# A nanobody against a firefly S1 motif protein

A glutamate in a loop near the end of the target chain offers a binder both a charged side chain and a backbone open to hydrogen bonding. It lies beside a valine-bearing strand in an S1 motif domain-containing protein from Photinus pyralis, of which the sequence here may be a single domain.

Target: MDFNRILNKINAAGIGKERKLLKVHEMEVGKVYEIEKFKSIFNAYGRGIVCELTDHVAFFLPQRMAREINDETITQFNKLKMGVVLKQDIIDEGLPQIQLVPIETND

Starting nanobody: QVQLQESGGGLVQAGGSLRLSCAASGSLGSGVISTWYRQAPGKQREWVATMANVNYKLYASSVEGRFTLSRDNAKNTVYLQMNSLKPEDTAVYYCNLRQDGRDYWGQGTQVTVSS

Here is the predicted structure of the unmutated complex.
């Protein structure tokens, strides 16, 4: 039994079937997309992080960001109101600038 | 219903300063995301700056270091302080406030920077 293949199917089912994926080129620059939940996933190519956004949409963090966020950090992020924003579409070396931001709450 | 009124635009010499205000008709509670955009004639609307909270502010690279966001809760007003203005900053500036999933927009205020 291929453990990684099974794990990939489980992680894909947790995201793709029920939520549409938001691609970077579909994001509005400067708009804060509110995150309902962060999830870590594991596939044959490594660990990734999914942001479940409002309106039944999911956004995959770039791997360069996911490498800096461990599961303890995800637990803390899920206690906060967080958002993801596209700061600039293309910059140095042709990479988009994605940032996570905390959002103030009424509590 | 929250209503927004932008003010503070005008004509200024290059190198000068202006402070734009975005006054809300109701109380600005917590969880308000404020964003400034601008649009020059013949160009697409461009993101300028976002304040997700008072301790977390983002700026477009073209304005970083020159523009500063702030908020005065007592006046229900968000400010965009614009220093070291350049002719390229000439545009109509729009304020957006987002709270509880709702967007509120102002009508825009003209900023003109002469060389």
């Amino acid at each position: 039994m291929d453990f990684n293949r099974i794990l990939n199917k489980i992680n894909a089912a947790g995201i793709g079937k029920e939520r549409k994926l938001l691609k970077v080129h579909e994001m509005e620059v400067g708009k804060v997309y509110e995150i309902e939940k962060f999830k870590s996933i594991f596939n044959a190519y490594g660990r990734g992080i999914v942001c479940e956004l409002t309106d039944h949409v999911a956004f995959f963090l770039p791997q360069r960001m996911a490498r800096e966020i461990n599961d303890e950090t995800i637990t803390q992020f899920n206690k906060l109101k967080m958002g993801v924003v596209l700061k600039q579409d293309i910059i140095d070396e042709g990479l988009p600038q994605i940032q996570l931001v905390p959002i103030e709450t009424n509590d | 219903q929250v209503q927004l009124q932008e003010s503070g635009g005008g004509l200024v010499q290059a190198g000068g300063s202006l402070r734009l205000s975005c006054a809300a008709s109701g109380s600005l509670g917590s969880g308000v995301i404020s964003t400034w955009y601008r649009q020059a004639p013949g160009k697409q609307r461009e993101w300028v700056a976002t304040m997700a909270n008072v301790n977390y502010k983002l700026y477009a690279s073209s304005v970083e270091g020159r523009f500063t966001l702030s908020r005065d809760n007592a006046k229900n007003t968000v400010y965009l302080q614009m220093n070291s203005l350049k002719p390229e900053d000439t545009a109509v500036y729009y304020c957006n406030l987002r709270q509880d999933g709702r967007d509120y927009w102002g009508q825009g205020t003209q900023v003109t920077v002469s060389s």

All structures are modeled, and every verdict on binding is a prediction drawn from them rather than a measurement. Numbering is sequential along each chain and follows no antibody scheme. Each design modifies the reference, the best nanobody so far, and is compared with it.

## 1. Leu58 to Thr

The nanobody's Leu58, in CDR2, rests against Val85 and Val101 on the target's strands. Its substitution by threonine is strongly disfavored by the calculation. No reliable pose emerges, but a shorter, more polar side chain would presumably cover the valines poorly.

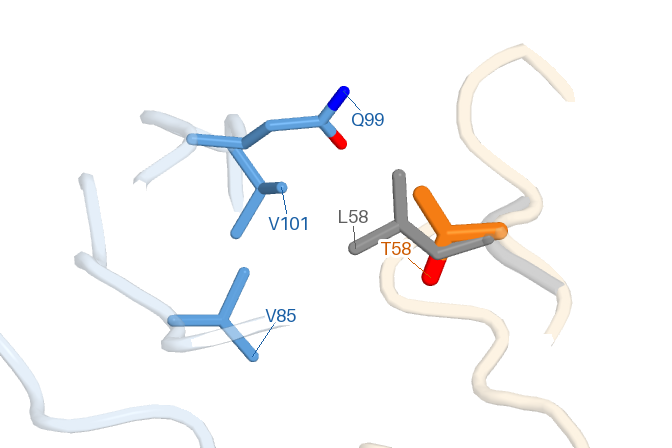
Leu58 to Thr, overlaid on the reference pose near Val85, Gln99 and Val101, with the old side chain gray, the new one orange and target residues blue. Dashes in these pictures mark polar contacts in a single prediction; only those that persist from model to model count as bonds in the text.

## 2. Leu58 to Tyr

Tyrosine now replaces the same leucine over the target's two valines. The calculation disfavors it, though less severely than threonine. The pose is again uncertain; a rigid ring may be a poor fit where a branched aliphatic group sits comfortably.

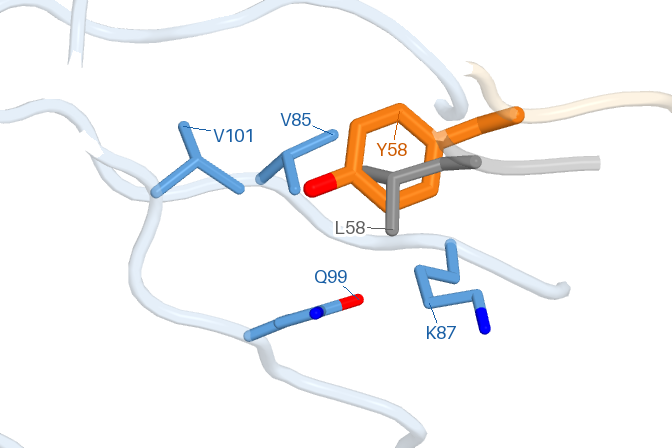
Leu58 to Tyr beside target Val85, Lys87, Gln99 and Val101.

## 3. Asn53 to Pro

Asn53 in CDR2 hydrogen-bonds to the backbone of target Pro102 and leans on Glu104, the loop glutamate. Proline here is heavily disfavored, and the complex cannot be modeled with confidence. It lacks asparagine's hydrogen-bond donors and restricts the backbone, either of which could be responsible.

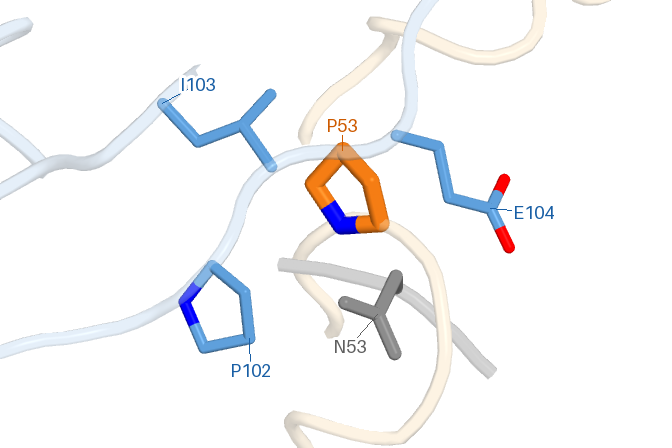
Asn53 to Pro, overlaid on the reference pose near target Pro102, Ile103 and Glu104.

## 4. Arg98 to Gln

In CDR3, Arg98 holds its positive charge close to that of target Lys31. The calculation favors glutamine, and this design becomes the reference. Gln98 hydrogen-bonds to the backbone of target Val32, so the likely benefit is twofold: a repulsion disappears and a neutral amide finds a partner.

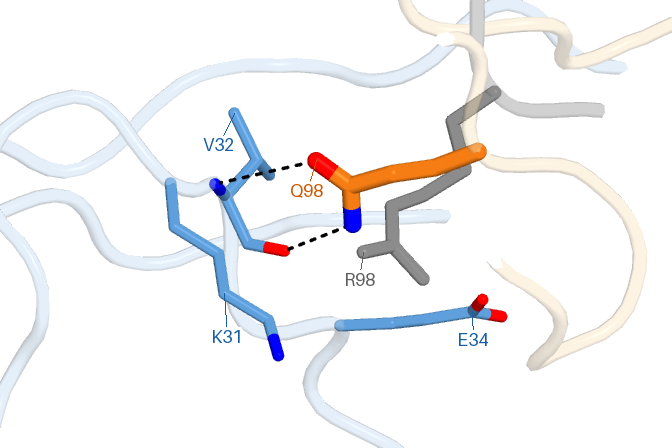
Arg98 to Gln beside target Lys31, Val32 and Glu34.

## 5. Ala52 to Asp

Ala52 of CDR2 sets its methyl group against target Val101. Aspartate is strongly disfavored and leaves no dependable pose. A carboxylate pressed onto a valine would probably shed water without gaining a compensating partner.

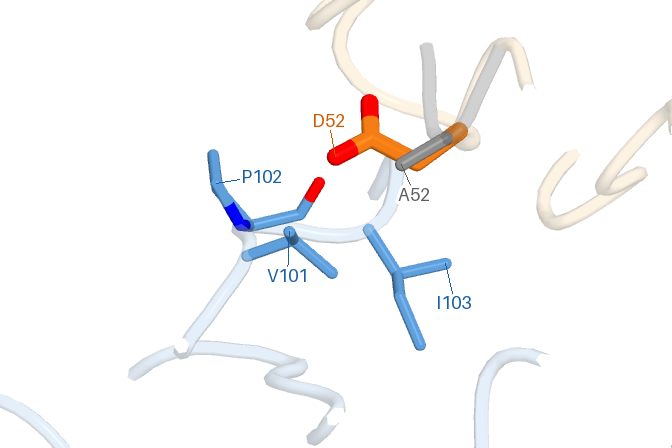
Ala52 to Asp, overlaid on the reference pose near target Val101, Pro102 and Ile103.

## 6. Thr35 to Arg

Thr35 in CDR1 only grazes target Gly30. Arginine in its place is favored by the calculation and is carried forward with Gln98. Arg35 forms a salt bridge with target Glu28 and lies along Lys31, while Gln98 now also packs against Val32. The long side chain seems to deliver its charge to an acid beyond threonine's reach.

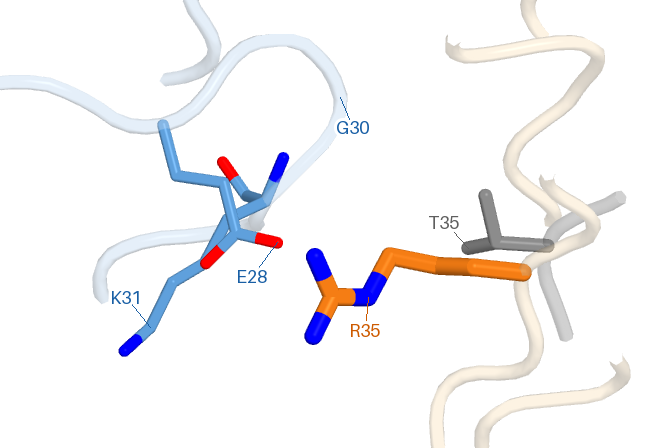
Thr35 to Arg beside target Glu28, Gly30 and Lys31.

## 7. Leu58 to Gly

In the current reference, Leu58 touches target Val85 and Lys87. Removing its side chain with glycine is sharply disfavored. Gly58 makes no lasting contact, and a new hydrogen bond from the backbone of nanobody Ser61 to target Asp89 does not make up for it. Together with threonine and tyrosine, this suggests a need for a nonpolar group of about leucine's size and shape.

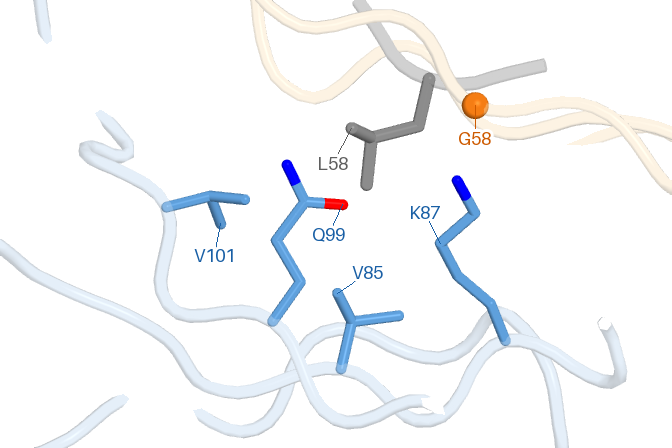
Leu58 to Gly beside target Val85, Lys87, Gln99 and Val101.

## 8. Ser30 to Thr

Ser30 in CDR1 brushes target Glu104 and Asn106. The calculation is indifferent to threonine, so the reference stands. Thr30 does hydrogen-bond to Glu104, but on a loop that is probably exposed, such a bond may merely replace one with water.

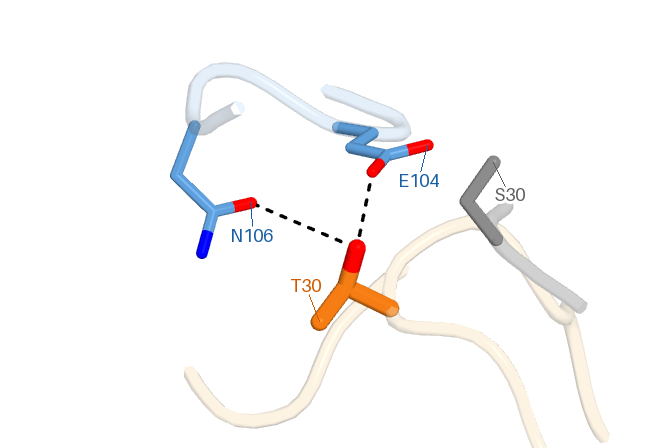
Ser30 to Thr near target Glu104 and Asn106, with the earlier nanobody overlaid on the new pose.

## 9. Arg35 to Thr and Asn55 to Arg

Arg35, which pairs with target Glu28 and packs against Lys31, reverts to threonine, while Asn55, a CDR2 residue with no stable target contact, becomes arginine. The pair is strongly disfavored. Thr35 just skims Gly30, Gln98 loses its packing on Val32, and Arg55 finds no steady partner. Design 6 suggests that the reversion is costly, but the share owed to Arg55 is unknown.

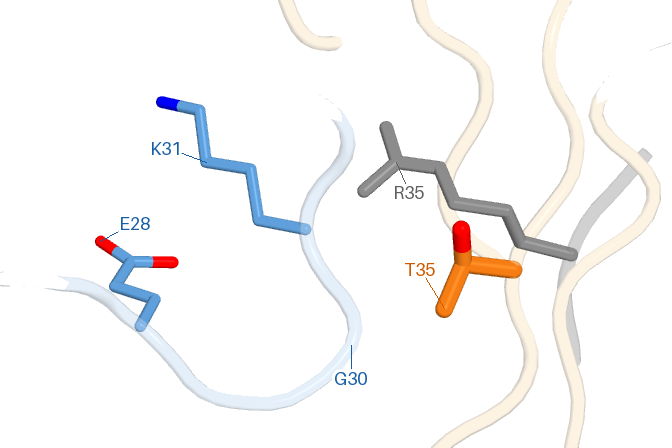
Arg35 to Thr beside target Glu28, Gly30 and Lys31.

## 10. Arg35 to Thr and Val54 to Ala

The same reversion of the Glu28 partner is combined with alanine at Val54, another CDR2 residue that has no consistent hold on the target. Again the calculation disfavors the design by a wide margin. The salt bridge and the packing of Gln98 on Val32 both vanish, and Ala54 only lightly meets target Glu104. Losing arginine is the common thread, although alanine may add a cost of its own.

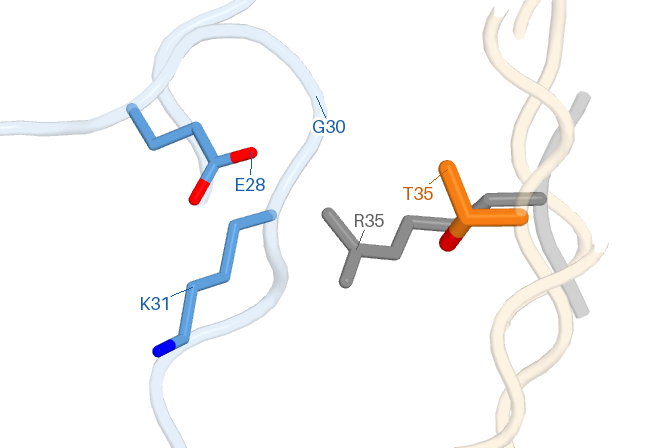
Arg35 to Thr, shown with target Glu28, Gly30 and Lys31.

## 11. Arg35 to Gln

Glutamine, fairly long but uncharged, is the sole substitution here, replacing the arginine that contacts target Glu28 and Lys31. It is strongly disfavored. Gln35 hydrogen-bonds to the backbone of Lys31 but offers Glu28 no salt bridge. Since threonine also falls short, the position appears to need reach and positive charge together.

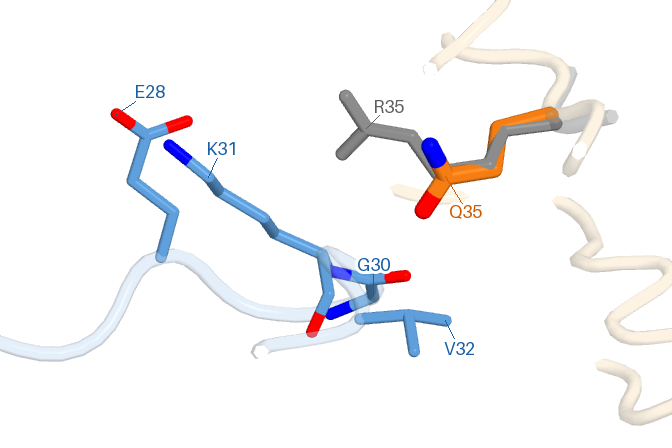
Arg35 to Gln beside target Glu28, Gly30, Lys31 and Val32.

## 12. Ser30 to Asp and Tyr56 to Trp

Ser30, in light contact with target Glu104 and Asn106, becomes aspartate, and Tyr56, which covers Val101 and Pro102 from CDR2, becomes tryptophan. The combination is neither favored nor disfavored, and is not kept. Asp30 lies against Glu104 and hydrogen-bonds to Thr105, including its backbone; nanobody Asn53 also gains contact with Thr105. Trp56 keeps tyrosine's partners. The added contacts bring no predicted gain, though the two substitutions could be offsetting each other.

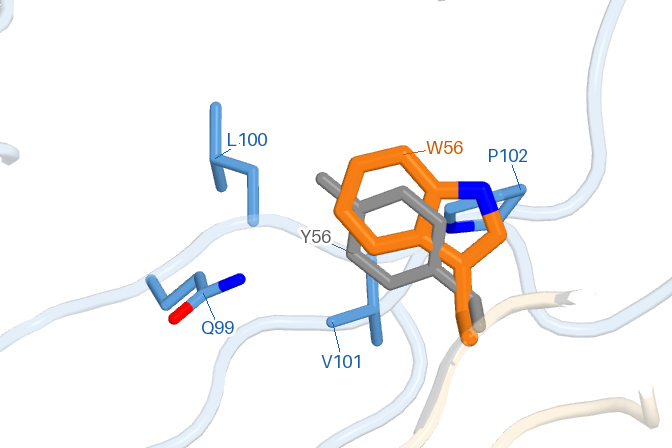
Tyr56 to Trp beside target Gln99, Leu100, Val101 and Pro102.

## 13. Tyr56 to Trp

Tryptophan alone now replaces the tyrosine lying over target Val101 and Pro102. The calculation again shows no real preference, and tyrosine stays. Trp56 covers the same residues, so either aromatic face seems sufficient. By implication, Asp30 is also roughly neutral in design 12.

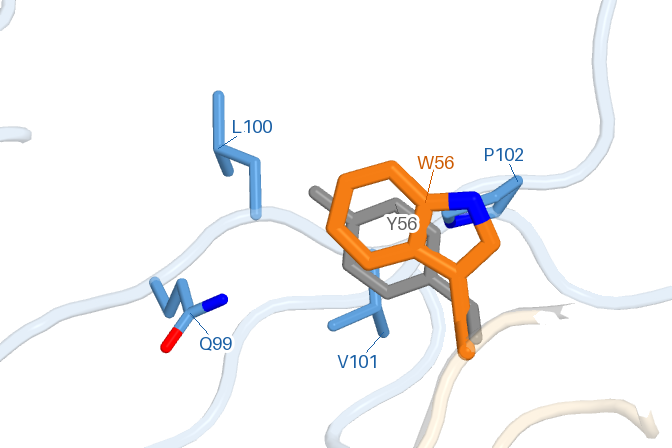
Tyr56 to Trp, shown with target Gln99, Leu100, Val101 and Pro102.

## 14. Asp103 to Gln

The nanobody's Asp103, in CDR3, forms a salt bridge with target Lys31 but also sits near the like charge of Glu28. Neutralizing it with glutamine is disfavored. Gln103 scarcely reaches Lys31, and Gln98 gives up its packing on Val32 while gaining a hydrogen bond to target Glu34. The attraction to the lysine apparently outweighs the repulsion from Glu28.

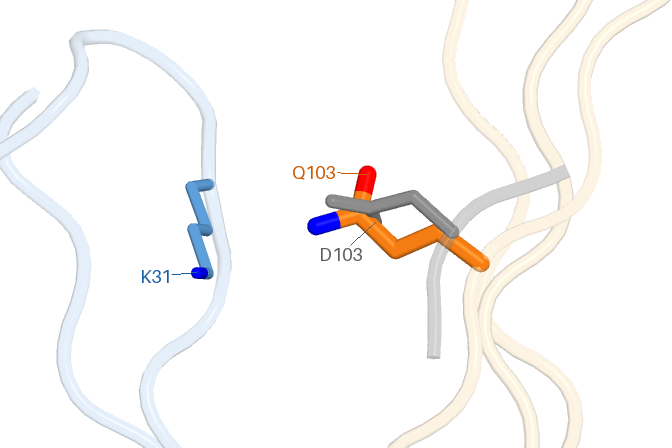
Asp103 to Gln beside target Lys31.

## 15. Ala52 to Pro and Lys57 to Ile

Two CDR2 residues change: Ala52, which touches target Val101, becomes proline, and Lys57, which has no persistent target contact, becomes isoleucine. This design is favored by the calculation and becomes the reference.

Pro52 packs against both Val101 and Ile103 and makes a main-chain hydrogen bond with Glu104. The nanobody's Val54 now rests on Glu104 and bonds to it through its own backbone, while Asn53 trades its hydrogen bond to Pro102 for packing. Ile57 stays out of steady contact. A compact nonpolar ring plausibly suits the surface where aspartate fares badly, but neither substitution is tested alone, so the credit belongs to the pair.

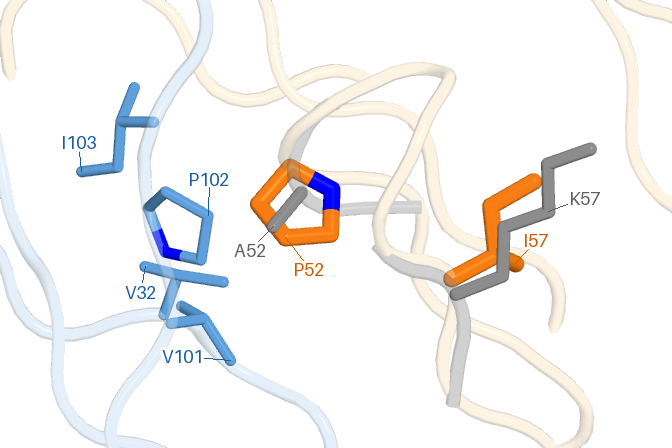
Ala52 to Pro and Lys57 to Ile, with target Val32, Val101, Pro102 and Ile103.

## 16. Val54 to Thr

Val54, with its backbone bond and packing against target Glu104, is exchanged for the similarly shaped threonine. The calculation rates the two about equally, and valine is retained. Thr54 preserves both interactions and adds a hydrogen bond to Glu104, whose value may be canceled by the cost of taking the hydroxyl out of water.

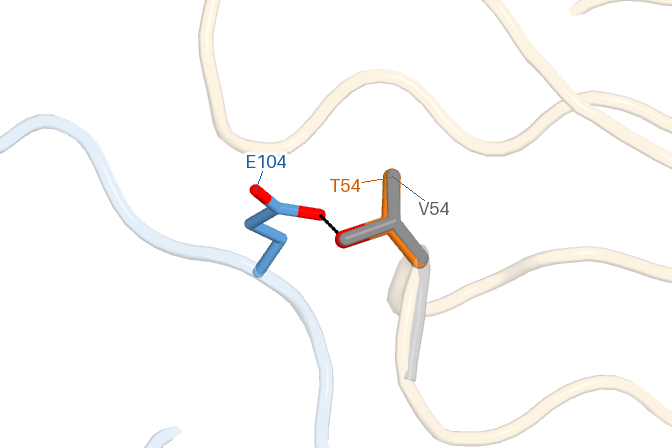
Val54 to Thr beside target Glu104.

## What the target asks of a binder

The best nanobody is design 15, carrying Thr35 to Arg, Ala52 to Pro, Lys57 to Ile and Arg98 to Gln. The calculation strongly favors it over the start and models its interface with confidence.

Final nanobody: QVQLQESGGGLVQAGGSLRLSCAASGSLGSGVISRWYRQAPGKQREWVATMPNVNYILYASSVEGRFTLSRDNAKNTVYLQMNSLKPEDTAVYYCNLQQDGRDYWGQGTQVTVSS

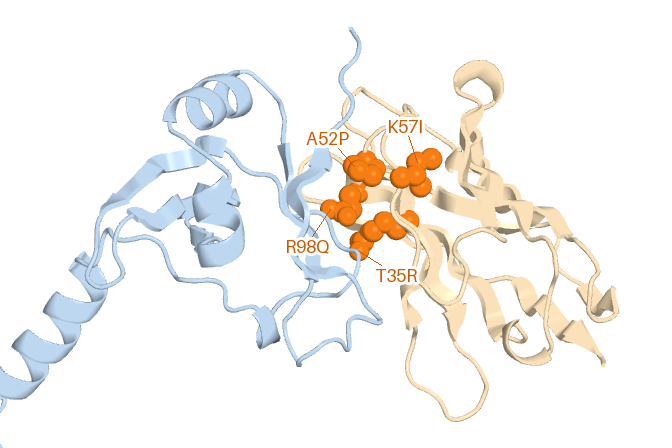
The final complex, with the target pale blue, the nanobody pale orange and side chains that differ from the start as orange spheres.

Around the target's Glu28 and Lys31, the predictions favor carefully placed charge: a long cation at nanobody position 35, an acid at 103 and a neutral amide at 98 that can bond to the Val32 backbone. Framework Tyr37 and Arg45 also engage Glu28, while Ile33, Trp47 and Thr50 cover the neighboring surface, though none of these is varied.

Over the target's Val85, Val101, Pro102 and Ile103, the predictions favor fitted nonpolar groups: leucine at 58, tyrosine or tryptophan at 56, and proline at 52 when accompanied by Ile57. Glu104 is held by backbone hydrogen bonds from nanobody residues 31, 52 and 54, and the extra side-chain bonds tried at 30 and 54 add no predicted advantage.

The predictions argue against shrinking or enlarging Leu58, placing an acid at 52 or proline at 53, keeping arginine at 98 beside the target's Lys31, and removing the charge from either Arg35 or Asp103.